Shaping a small helical binder for a MarR family regulator

A tryptophan offers its broad aromatic face from one of the helices of our target, a bacterial MarR family transcriptional regulator. It was part of the site covered by our starting binder, a helical protein of 63 residues. Every structure and binding outcome here was computed, and none was measured.

The target: MSYSLEQRRVYLDMIDQVGQRWLHLFRGDPEMYSAAYWDLLTSLWRAGQPMRKTDALAAMHGIRSAHTAGKYVDAAISRGLILEEDNPRDARSKVLRLAPQTQERLDAFFEEAVGDLVDAARRVEAHQD

The starting binder: SLEELFEIVADPKLDADEKLQRLMGYIFDLVEKYGLENVKKIRSEKDVDKRIDLMKKIAKEFQ

The predicted pose of the binder on its target:
């Protein structure tokens, strides 16, 4: 399917709006406007349960080394965004999960962002050939 | 490419949350590579040919 220039603009404006919601979620901290934190936090949110640390490290697609991905995880823990716990099935490994406040914030964020996407799709359909 | 964004939106296999994950992931990758101000300039350009020229110009600056 090919979208017109105006339809493409509608979707790009929606993406900008969602990005602004993300930035506001973290009090405008530009460090949080990054692929690493986006991938990490939204993957944990979408998992809906504690995730093995190795799986969470792999979720950060743009990070080529586990050492660097681990630094993002450590920073997220230090910010109080996520929690690290012993894996009840393997005491030598760790699991990660969202802190309760982060969970609540991301629940609200996705509810609003899905609304933005639905609204954009509705506008695009109104302009469809 | 920007066409990938529109392919994601149209993909019936992806639910809304997954579409958002992929769309925003792509945008954050572009911002990391080219800077937020340059990404805004590219998205605001209405003419497709001019947008492509602008992308080439910006990519040249960042190698």
């Amino acid at each position: 399917m090919s979208y017109s220039l105006e339809q493409r603009r509608v979707y790009l404006d929606m993406i900008d709006q969602v990005g602004q919601r993300w930035l506001h979620l973290f009090r405008g901290d530009p460090e949080m406007y990054s692929a690493a934190y986006w991938d990490l936090l939204t993957s944990l949110w979408r998992a809906g349960q504690p995730m093995r640390k190795t799986d969470a490290l792999a979720a950060m697609h743009g990070i080529r080394s586990a050492h660097t991905a681990g630094k993002y995880v450590d920073a997220a823990i230090s910010r109080g965004l996520i929690l690290e716990e012993d894996n009840p099935r393997d005491a030598r490994s760790k699991v990660l999960r969202l802190a309760p406040q982060t969970q609540e914030r991301l629940d609200a964020f996705f509810e609003e962002a899905v609304g933005d996407l639905v609204d954009a799709a509705r506008r695009v359909e109104a302009h469809q050939d | 490419s920007l066409e990938e964004l529109f392919e994601i939106v149209a993909d019936p296999k992806l639910d809304a949350d997954e579409k958002l994950q992929r769309l925003m992931g792509y945008i954050f990758d572009l911002v990391e590579k080219y800077g937020l101000e340059n990404v805004k300039k590219i998205r605001s350009e209405k003419d497709v040919d001019k947008r492509i020229d602008l992308m080439k110009k910006i990519a040249k600056e960042f190698q």

Each design was built on the best so far, which I will call the working design. Swapped residues always belong to the binder, and the residues they touch belong to the target.

We began with Asp17 to Tyr and Gln21 to Ser. Asp17 had touched Trp45 and formed a salt bridge with Arg46, while Gln21 hydrogen-bonded to Trp38 and Thr42. In the model, the pair appeared to enhance binding greatly, and this became the working design. Tyr17 hydrogen-bonded to Thr42 and lay against Arg46 and Phe110, while Ser21 only grazed Trp38. A ring probably suited that patch, though the swaps were not tested separately.

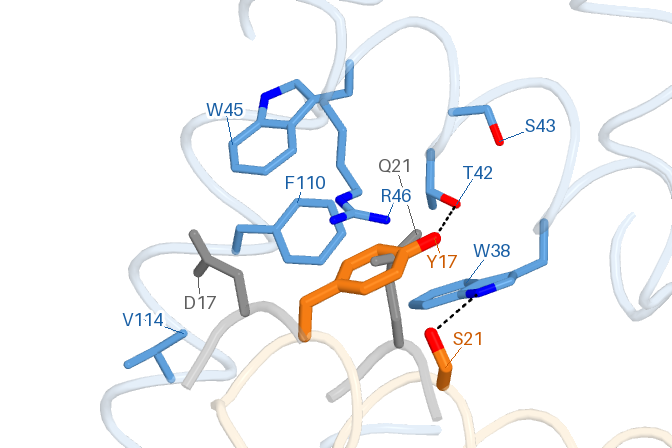
Asp17 to Tyr and Gln21 to Ser near target Trp38, Thr42, Arg46 and Phe110, with old side chains gray, new ones orange and target residues blue. The close-ups each come from a single predicted structure, whose polar contacts are dashed; the text goes by what most predictions agree on, which may be fewer bonds.

Next came Leu20 to Asn and Phe28 to Met. Leu20 had nestled among Val18, Trp38, Phe110, Ala113 and Leu117, and Phe28 among Trp22, Tyr33, Ser34, Ala35 and Trp38. The swaps made predicted binding much weaker, and we dropped them. No reliable pose emerged, but a polar amide seemed a poor match for Leu20's oily surroundings.

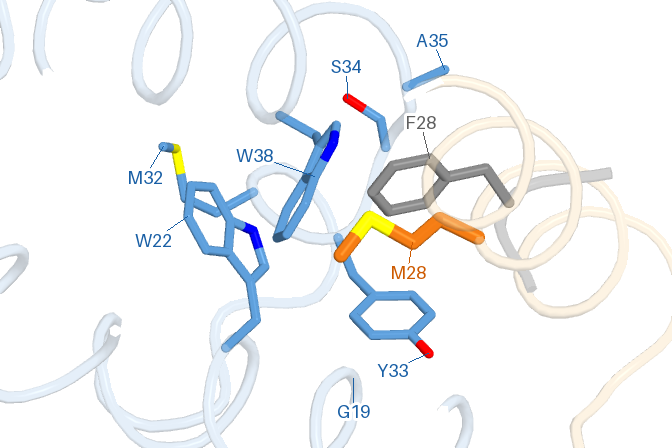
Phe28 to Met, with target Trp22, Tyr33 and Trp38.

Then we tried Leu20 to Pro, Leu23 to Ile and Arg43 to Lys. Besides Leu20's hydrophobic patch, this involved Leu23's contacts with Met14, Ile15 and Val18, and Arg43's with Asp16 and Gln20. Against the working design, the computed effect was a large reduction in binding. The binder could not be placed confidently, perhaps because proline disrupted its second helix.

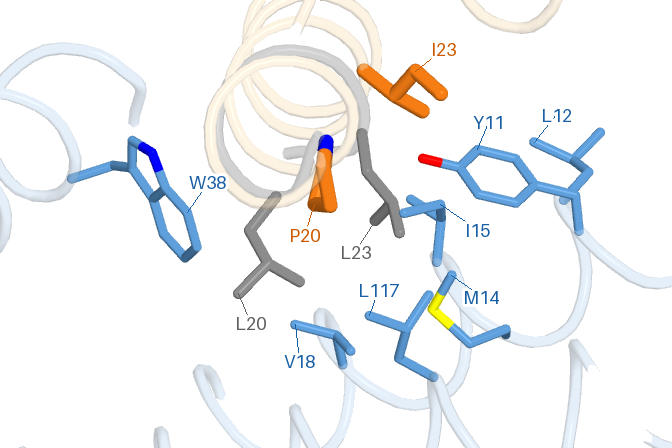
Leu20 to Pro and Leu23 to Ile, with target Met14, Ile15, Val18 and Trp38.

Another design combined Ala10 to Met and Ser21 to Tyr. Ala10 had rested on Tyr11, and Ser21 at the edge of Trp38. As modeled, it appeared to impair binding severely and was set aside. With the pose uncertain, crowding by the larger side chains was only a guess.

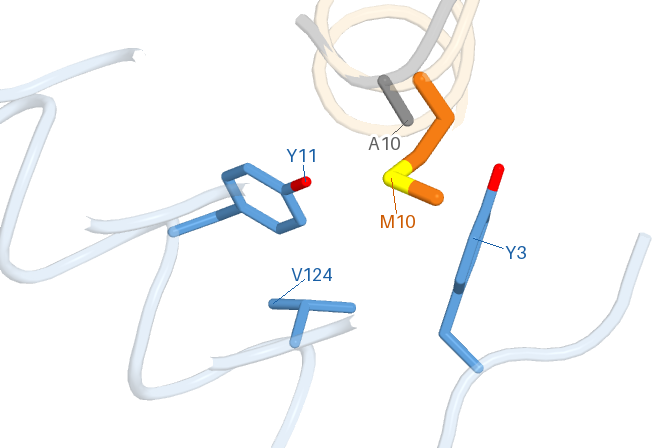
Ala10 to Met, with target Tyr3 and Tyr11.

We turned to Glu7 to Asp and Leu36 to Phe. Glu7 had brushed Met1 and Tyr3, and Leu36 had leaned on Tyr33. These swaps made predicted binding stronger, and both were kept. Asp7 hydrogen-bonded to Tyr3, while Phe36 reached beyond Tyr33 to Pro30 and the target's Leu23. Either the new bonding or the broader nonpolar cover could have helped.

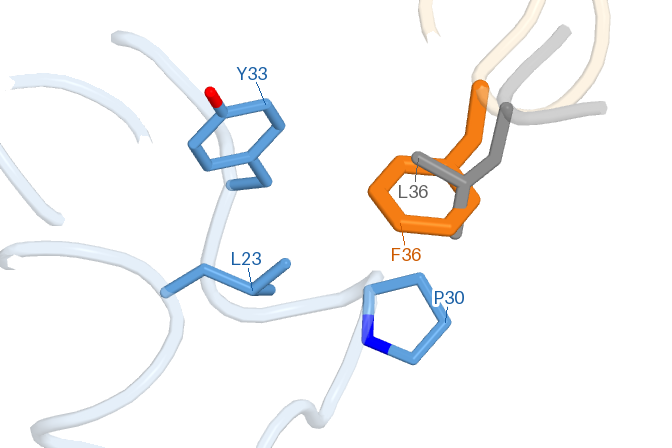
Leu36 to Phe, with target Leu23, Pro30 and Tyr33.

On that background came Tyr17 to Trp, Ile27 to Leu and Ile42 to Met. Tyr17 had met Thr42, Arg46 and Phe110, Ile27 had met Ile15 and Tyr33, and Ile42 had no lasting partner. The computed effect on binding was an improvement, and all three entered the working design. Trp17 gave up the hydrogen bond to Thr42 but reached Trp38. Leu27 kept the same neighbors and Met42 made no steady contact, so the larger ring was the likeliest contributor.

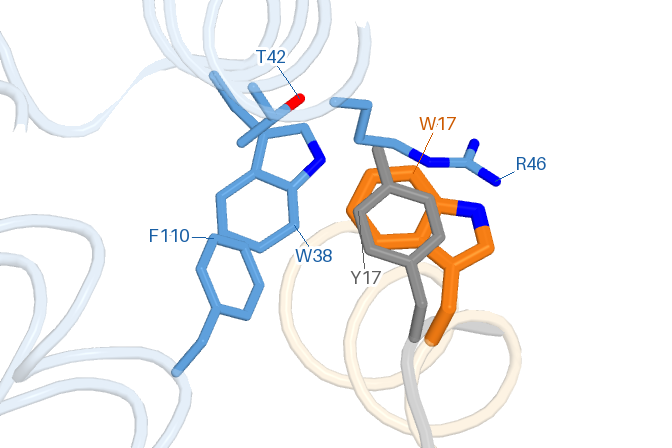
Tyr17 to Trp, with target Trp38, Thr42, Arg46 and Phe110.

Next were Phe36 to Lys and Arg51 to Leu. Phe36 had covered the target's Leu23 and Pro30, and Arg51 had touched Leu12 and paired with Asp16. The modeled swaps appeared to impair binding sharply and were discarded. The binder sat differently, with Lys36 pairing with Asp16 and Leu51 on Tyr11. Exchanging charged and nonpolar character apparently mismatched the original site.

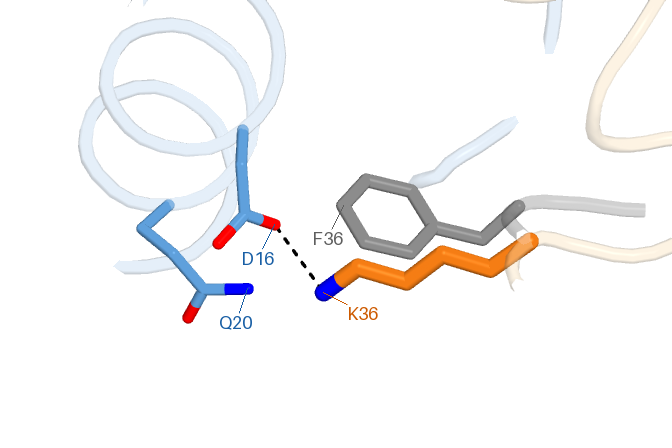
Phe36 to Lys, with the old binder laid onto the new pose, near target Asp16 and Gln20.

We then took Glu3 to Tyr and Met24 to Ile. Glu3 had formed a salt bridge with Arg8, and Met24 had lain among Val18, Gly19, Trp22 and Trp38. This made predicted binding far weaker, so neither stayed. There was no dependable pose to inspect. The lost charge might have mattered, as might branching in place of a flexible chain.

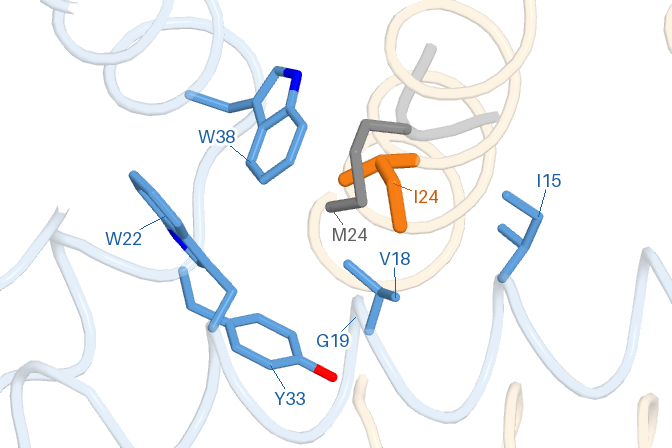
Met24 to Ile, with target Val18, Gly19, Trp22 and Trp38.

The following design carried Phe28 to Asp and Lys46 to Ala. Phe28 had occupied the aromatic pocket of Trp22, Tyr33 and Trp38, while Lys46 skimmed Asp16. Relative to the working design, computed binding fell steeply. The pose shifted and Ala46 had no steady partner. Asp28 hydrogen-bonded to Ala35's backbone but left the rings behind, probably a poor trade.

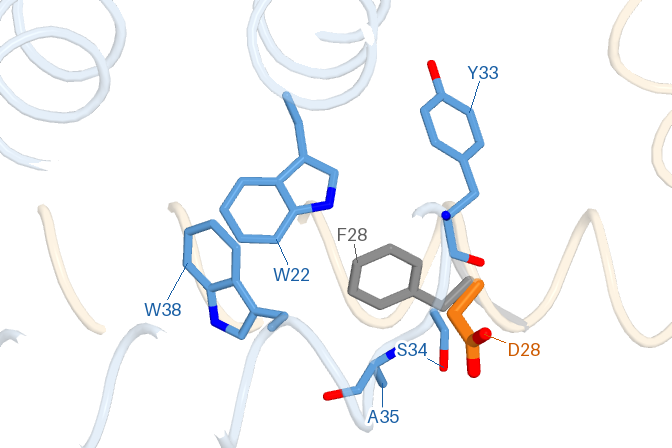
Phe28 to Asp, with target Trp22, Tyr33, Ala35 and Trp38.

Then came Trp17 to Asp, Phe36 to Leu and Arg43 to Met. Trp17 had spanned Trp38 to Phe110, Phe36 had covered the target's Leu23 and Pro30, and Arg43 had hydrogen-bonded to Gln20. In the model this appeared to impair binding heavily, and we moved on. Asp17 scarcely reached Arg46, Leu36 traded the target's Leu23 for Tyr33, and Met43 lay on Ile15 and Asp16. Losing both rings and a hydrogen bond plausibly added up.

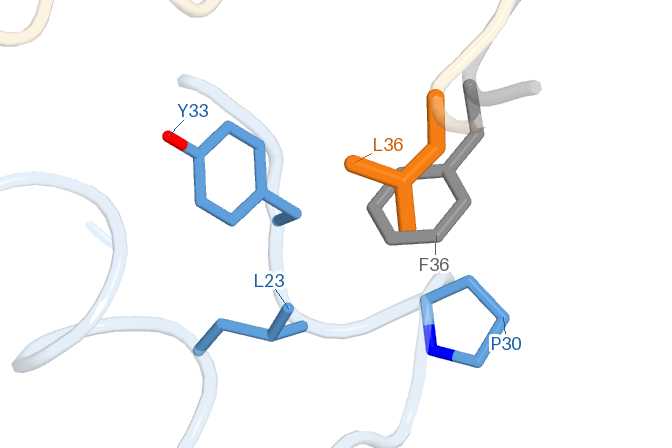
Phe36 to Leu, with target Leu23, Pro30 and Tyr33.

We also tried Ser21 to Ala, Leu23 to Val and Phe36 to Leu. Ser21 had grazed Trp38, the binder's Leu23 had touched Met14, Ile15 and Val18, and Phe36 had touched Pro30 and the target's Leu23. The swaps made predicted binding weaker and were not kept. Ala21 still grazed Trp38, but Val23 lost Met14 and Leu36 again missed the target's Leu23, suggesting too little reach.

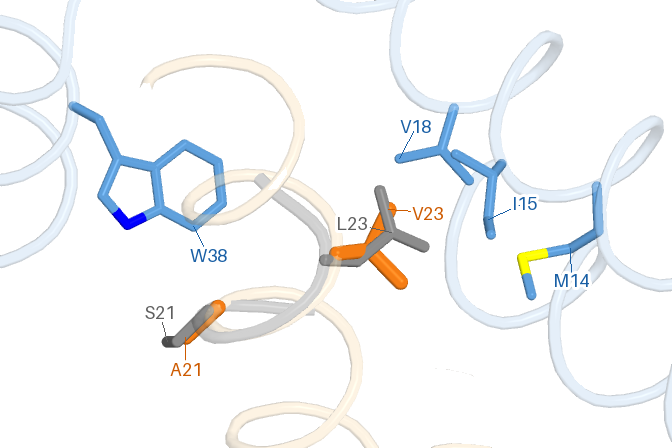
Leu23 to Val and Ser21 to Ala, with target Met14, Ile15, Val18 and Trp38.

Next we combined Leu5 to Ile, Phe6 to Leu and Arg43 to Pro. Leu5 had touched Ile15, Phe6 had sat among Tyr3, Arg8, Tyr11 and Ile15, and Arg43 had met Asp16 and Gln20. The computed effect, against the working design, was a large loss of binding. In a different pose, none of the new residues held a steady contact. Proline may have distorted the binder's third helix.

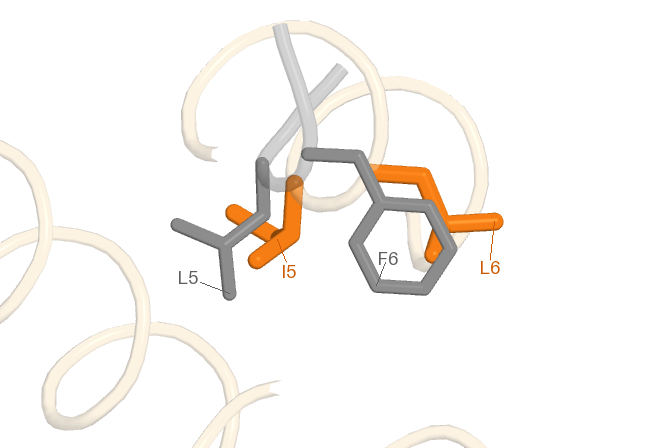
Phe6 to Leu and Leu5 to Ile, with the old binder laid onto the new pose and no target residue close enough to draw.

Another design paired Glu3 to Arg with Leu5 to Phe. Glu3 had bridged to Arg8, and Leu5 had rested on Ile15. As modeled, it appeared to impair binding greatly and was dropped. Arg3 hydrogen-bonded to Met1's backbone and Phe5 added Tyr11, but the binder's Phe6 lost Ile15. Replacing Arg8's acidic partner with a like charge was probably costly.

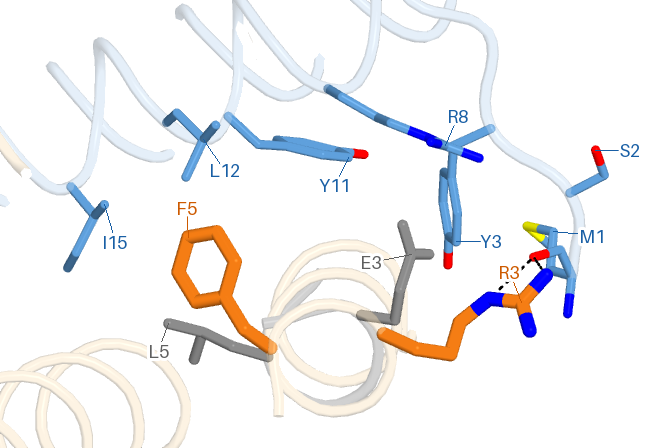
Glu3 to Arg and Leu5 to Phe, with target Met1, Arg8, Tyr11 and Ile15.

Then we took Ala10 to Thr, Met24 to Gln and Leu27 to Trp. Ala10 had touched Tyr11, Met24 the stretch from Val18 to Trp22 plus Trp38, and Leu27 both Ile15 and Tyr33. This made predicted binding weaker, and the working design stood. Thr10 only brushed Tyr11, and Trp27 gained no new partners. Gln24 hydrogen-bonded to the backbone of Ile15 and Gly19 but lost Trp22, so nonpolar packing may have been worth more there.

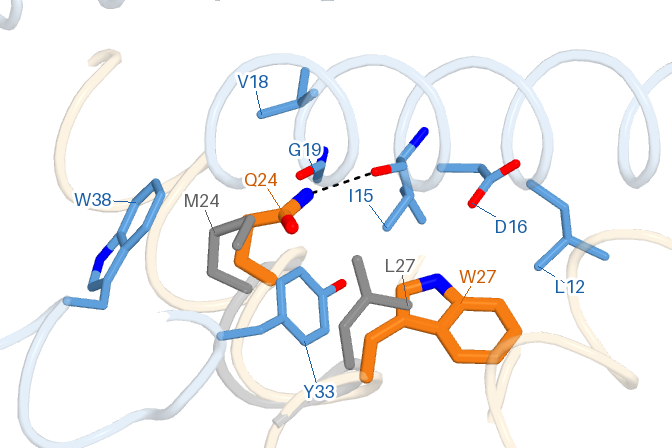
Met24 to Gln and Leu27 to Trp, with target Ile15, Gly19, Tyr33 and Trp38.

Leu5 to Ile and Phe6 to Leu returned, now with Arg51 to Gln. Leu5 and Phe6 had shared Ile15, and Arg51 had paired with Asp16. The computed effect on binding was a large reduction, so these were discarded. Ile5 kept Ile15, but Leu6 lost it along with Arg8, and Gln51 hardly reached Asp16. The missing ring and salt bridge were both suspects.

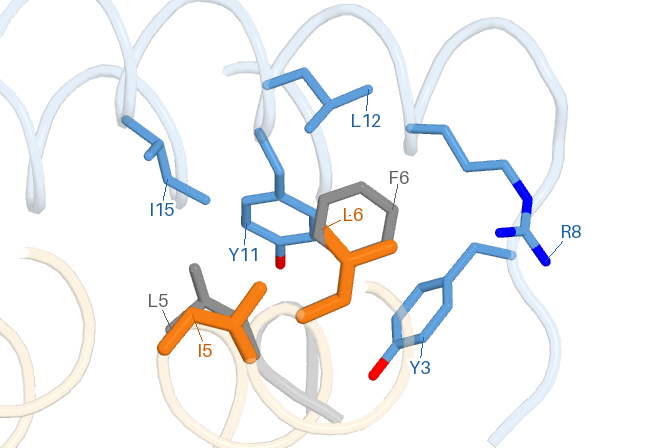
Phe6 to Leu and Leu5 to Ile, with target Tyr3, Arg8, Tyr11 and Ile15.

We next tried Ala10 to His and Phe28 to Tyr. Ala10 had lain against Tyr11, and Phe28 in its aromatic pocket. The modeled pair appeared to impair binding severely and was not kept. Yet both residues retained their neighbors and added hydrogen bonds, His10 to Tyr11 and Tyr28 to Trp22. Despite small losses nearby, the contacts did not explain so large a drop.

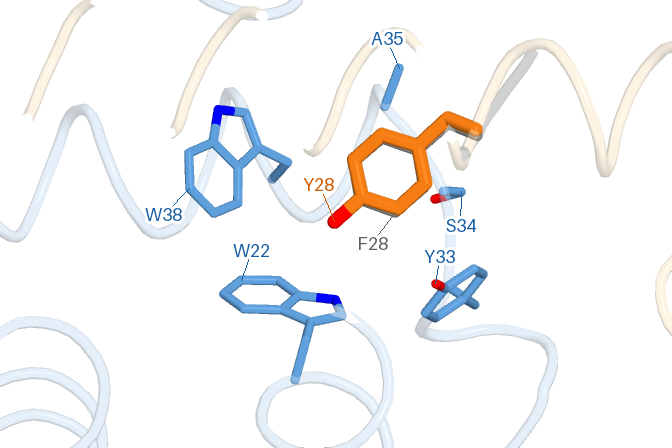
Phe28 to Tyr, with target Trp22, Tyr33 and Trp38.

Then came Phe6 to Tyr and Phe28 to Trp. Phe6 had touched Tyr3, Arg8, Tyr11 and Ile15, and Phe28 the pocket beside Trp38. The swaps made predicted binding much weaker and were dropped. Tyr6 lost Arg8 and Ile15 while gaining Val124. Trp28 kept its neighbors, but the binder's Trp17 lost Trp38. The larger rings may have nudged the interface out of place.

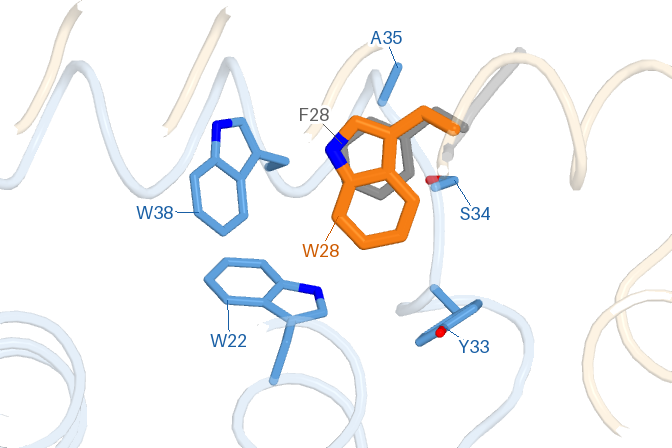
Phe28 to Trp, with target Trp22, Tyr33 and Trp38.

The best design overall therefore carried Glu7 to Asp, Asp17 to Trp, Gln21 to Ser, Ile27 to Leu, Leu36 to Phe and Ile42 to Met. Its modeled interface was confident, and its predicted binding far better than at the start.

The final binder: SLEELFDIVADPKLDAWEKLSRLMGYLFDLVEKYGFENVKKMRSEKDVDKRIDLMKKIAKEFQ

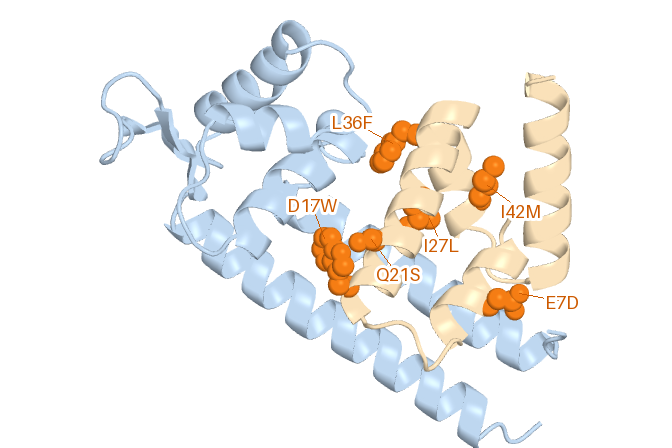
The final complex, with the target pale blue, the binder pale orange and side chains that differ from the start as orange spheres.

So what did this target want? Swaps always came in groups, so each preference is an inference. The predictions favored a nonpolar second helix on the binder, with a large ring at 17 beside the target's Trp38 and Phe110, leucines at 20 and 23, flexible Met24, and Phe28 in the aromatic pocket. They also favored binder Phe6 against target Tyr11 and Ile15, Phe36 against target Leu23 and Pro30, and small side chains at 10 and 21.

Around that core, they favored binder Glu3 for target Arg8, Asp7 for Tyr3, Arg43 for Gln20 and Arg51 for Asp16. They argued against helical prolines, polar groups in the hydrophobic core, and removing those charges. Even other aromatics at 6 and 28 came with weaker predicted binding, and extra hydrogen bonds were no guarantee of a better design.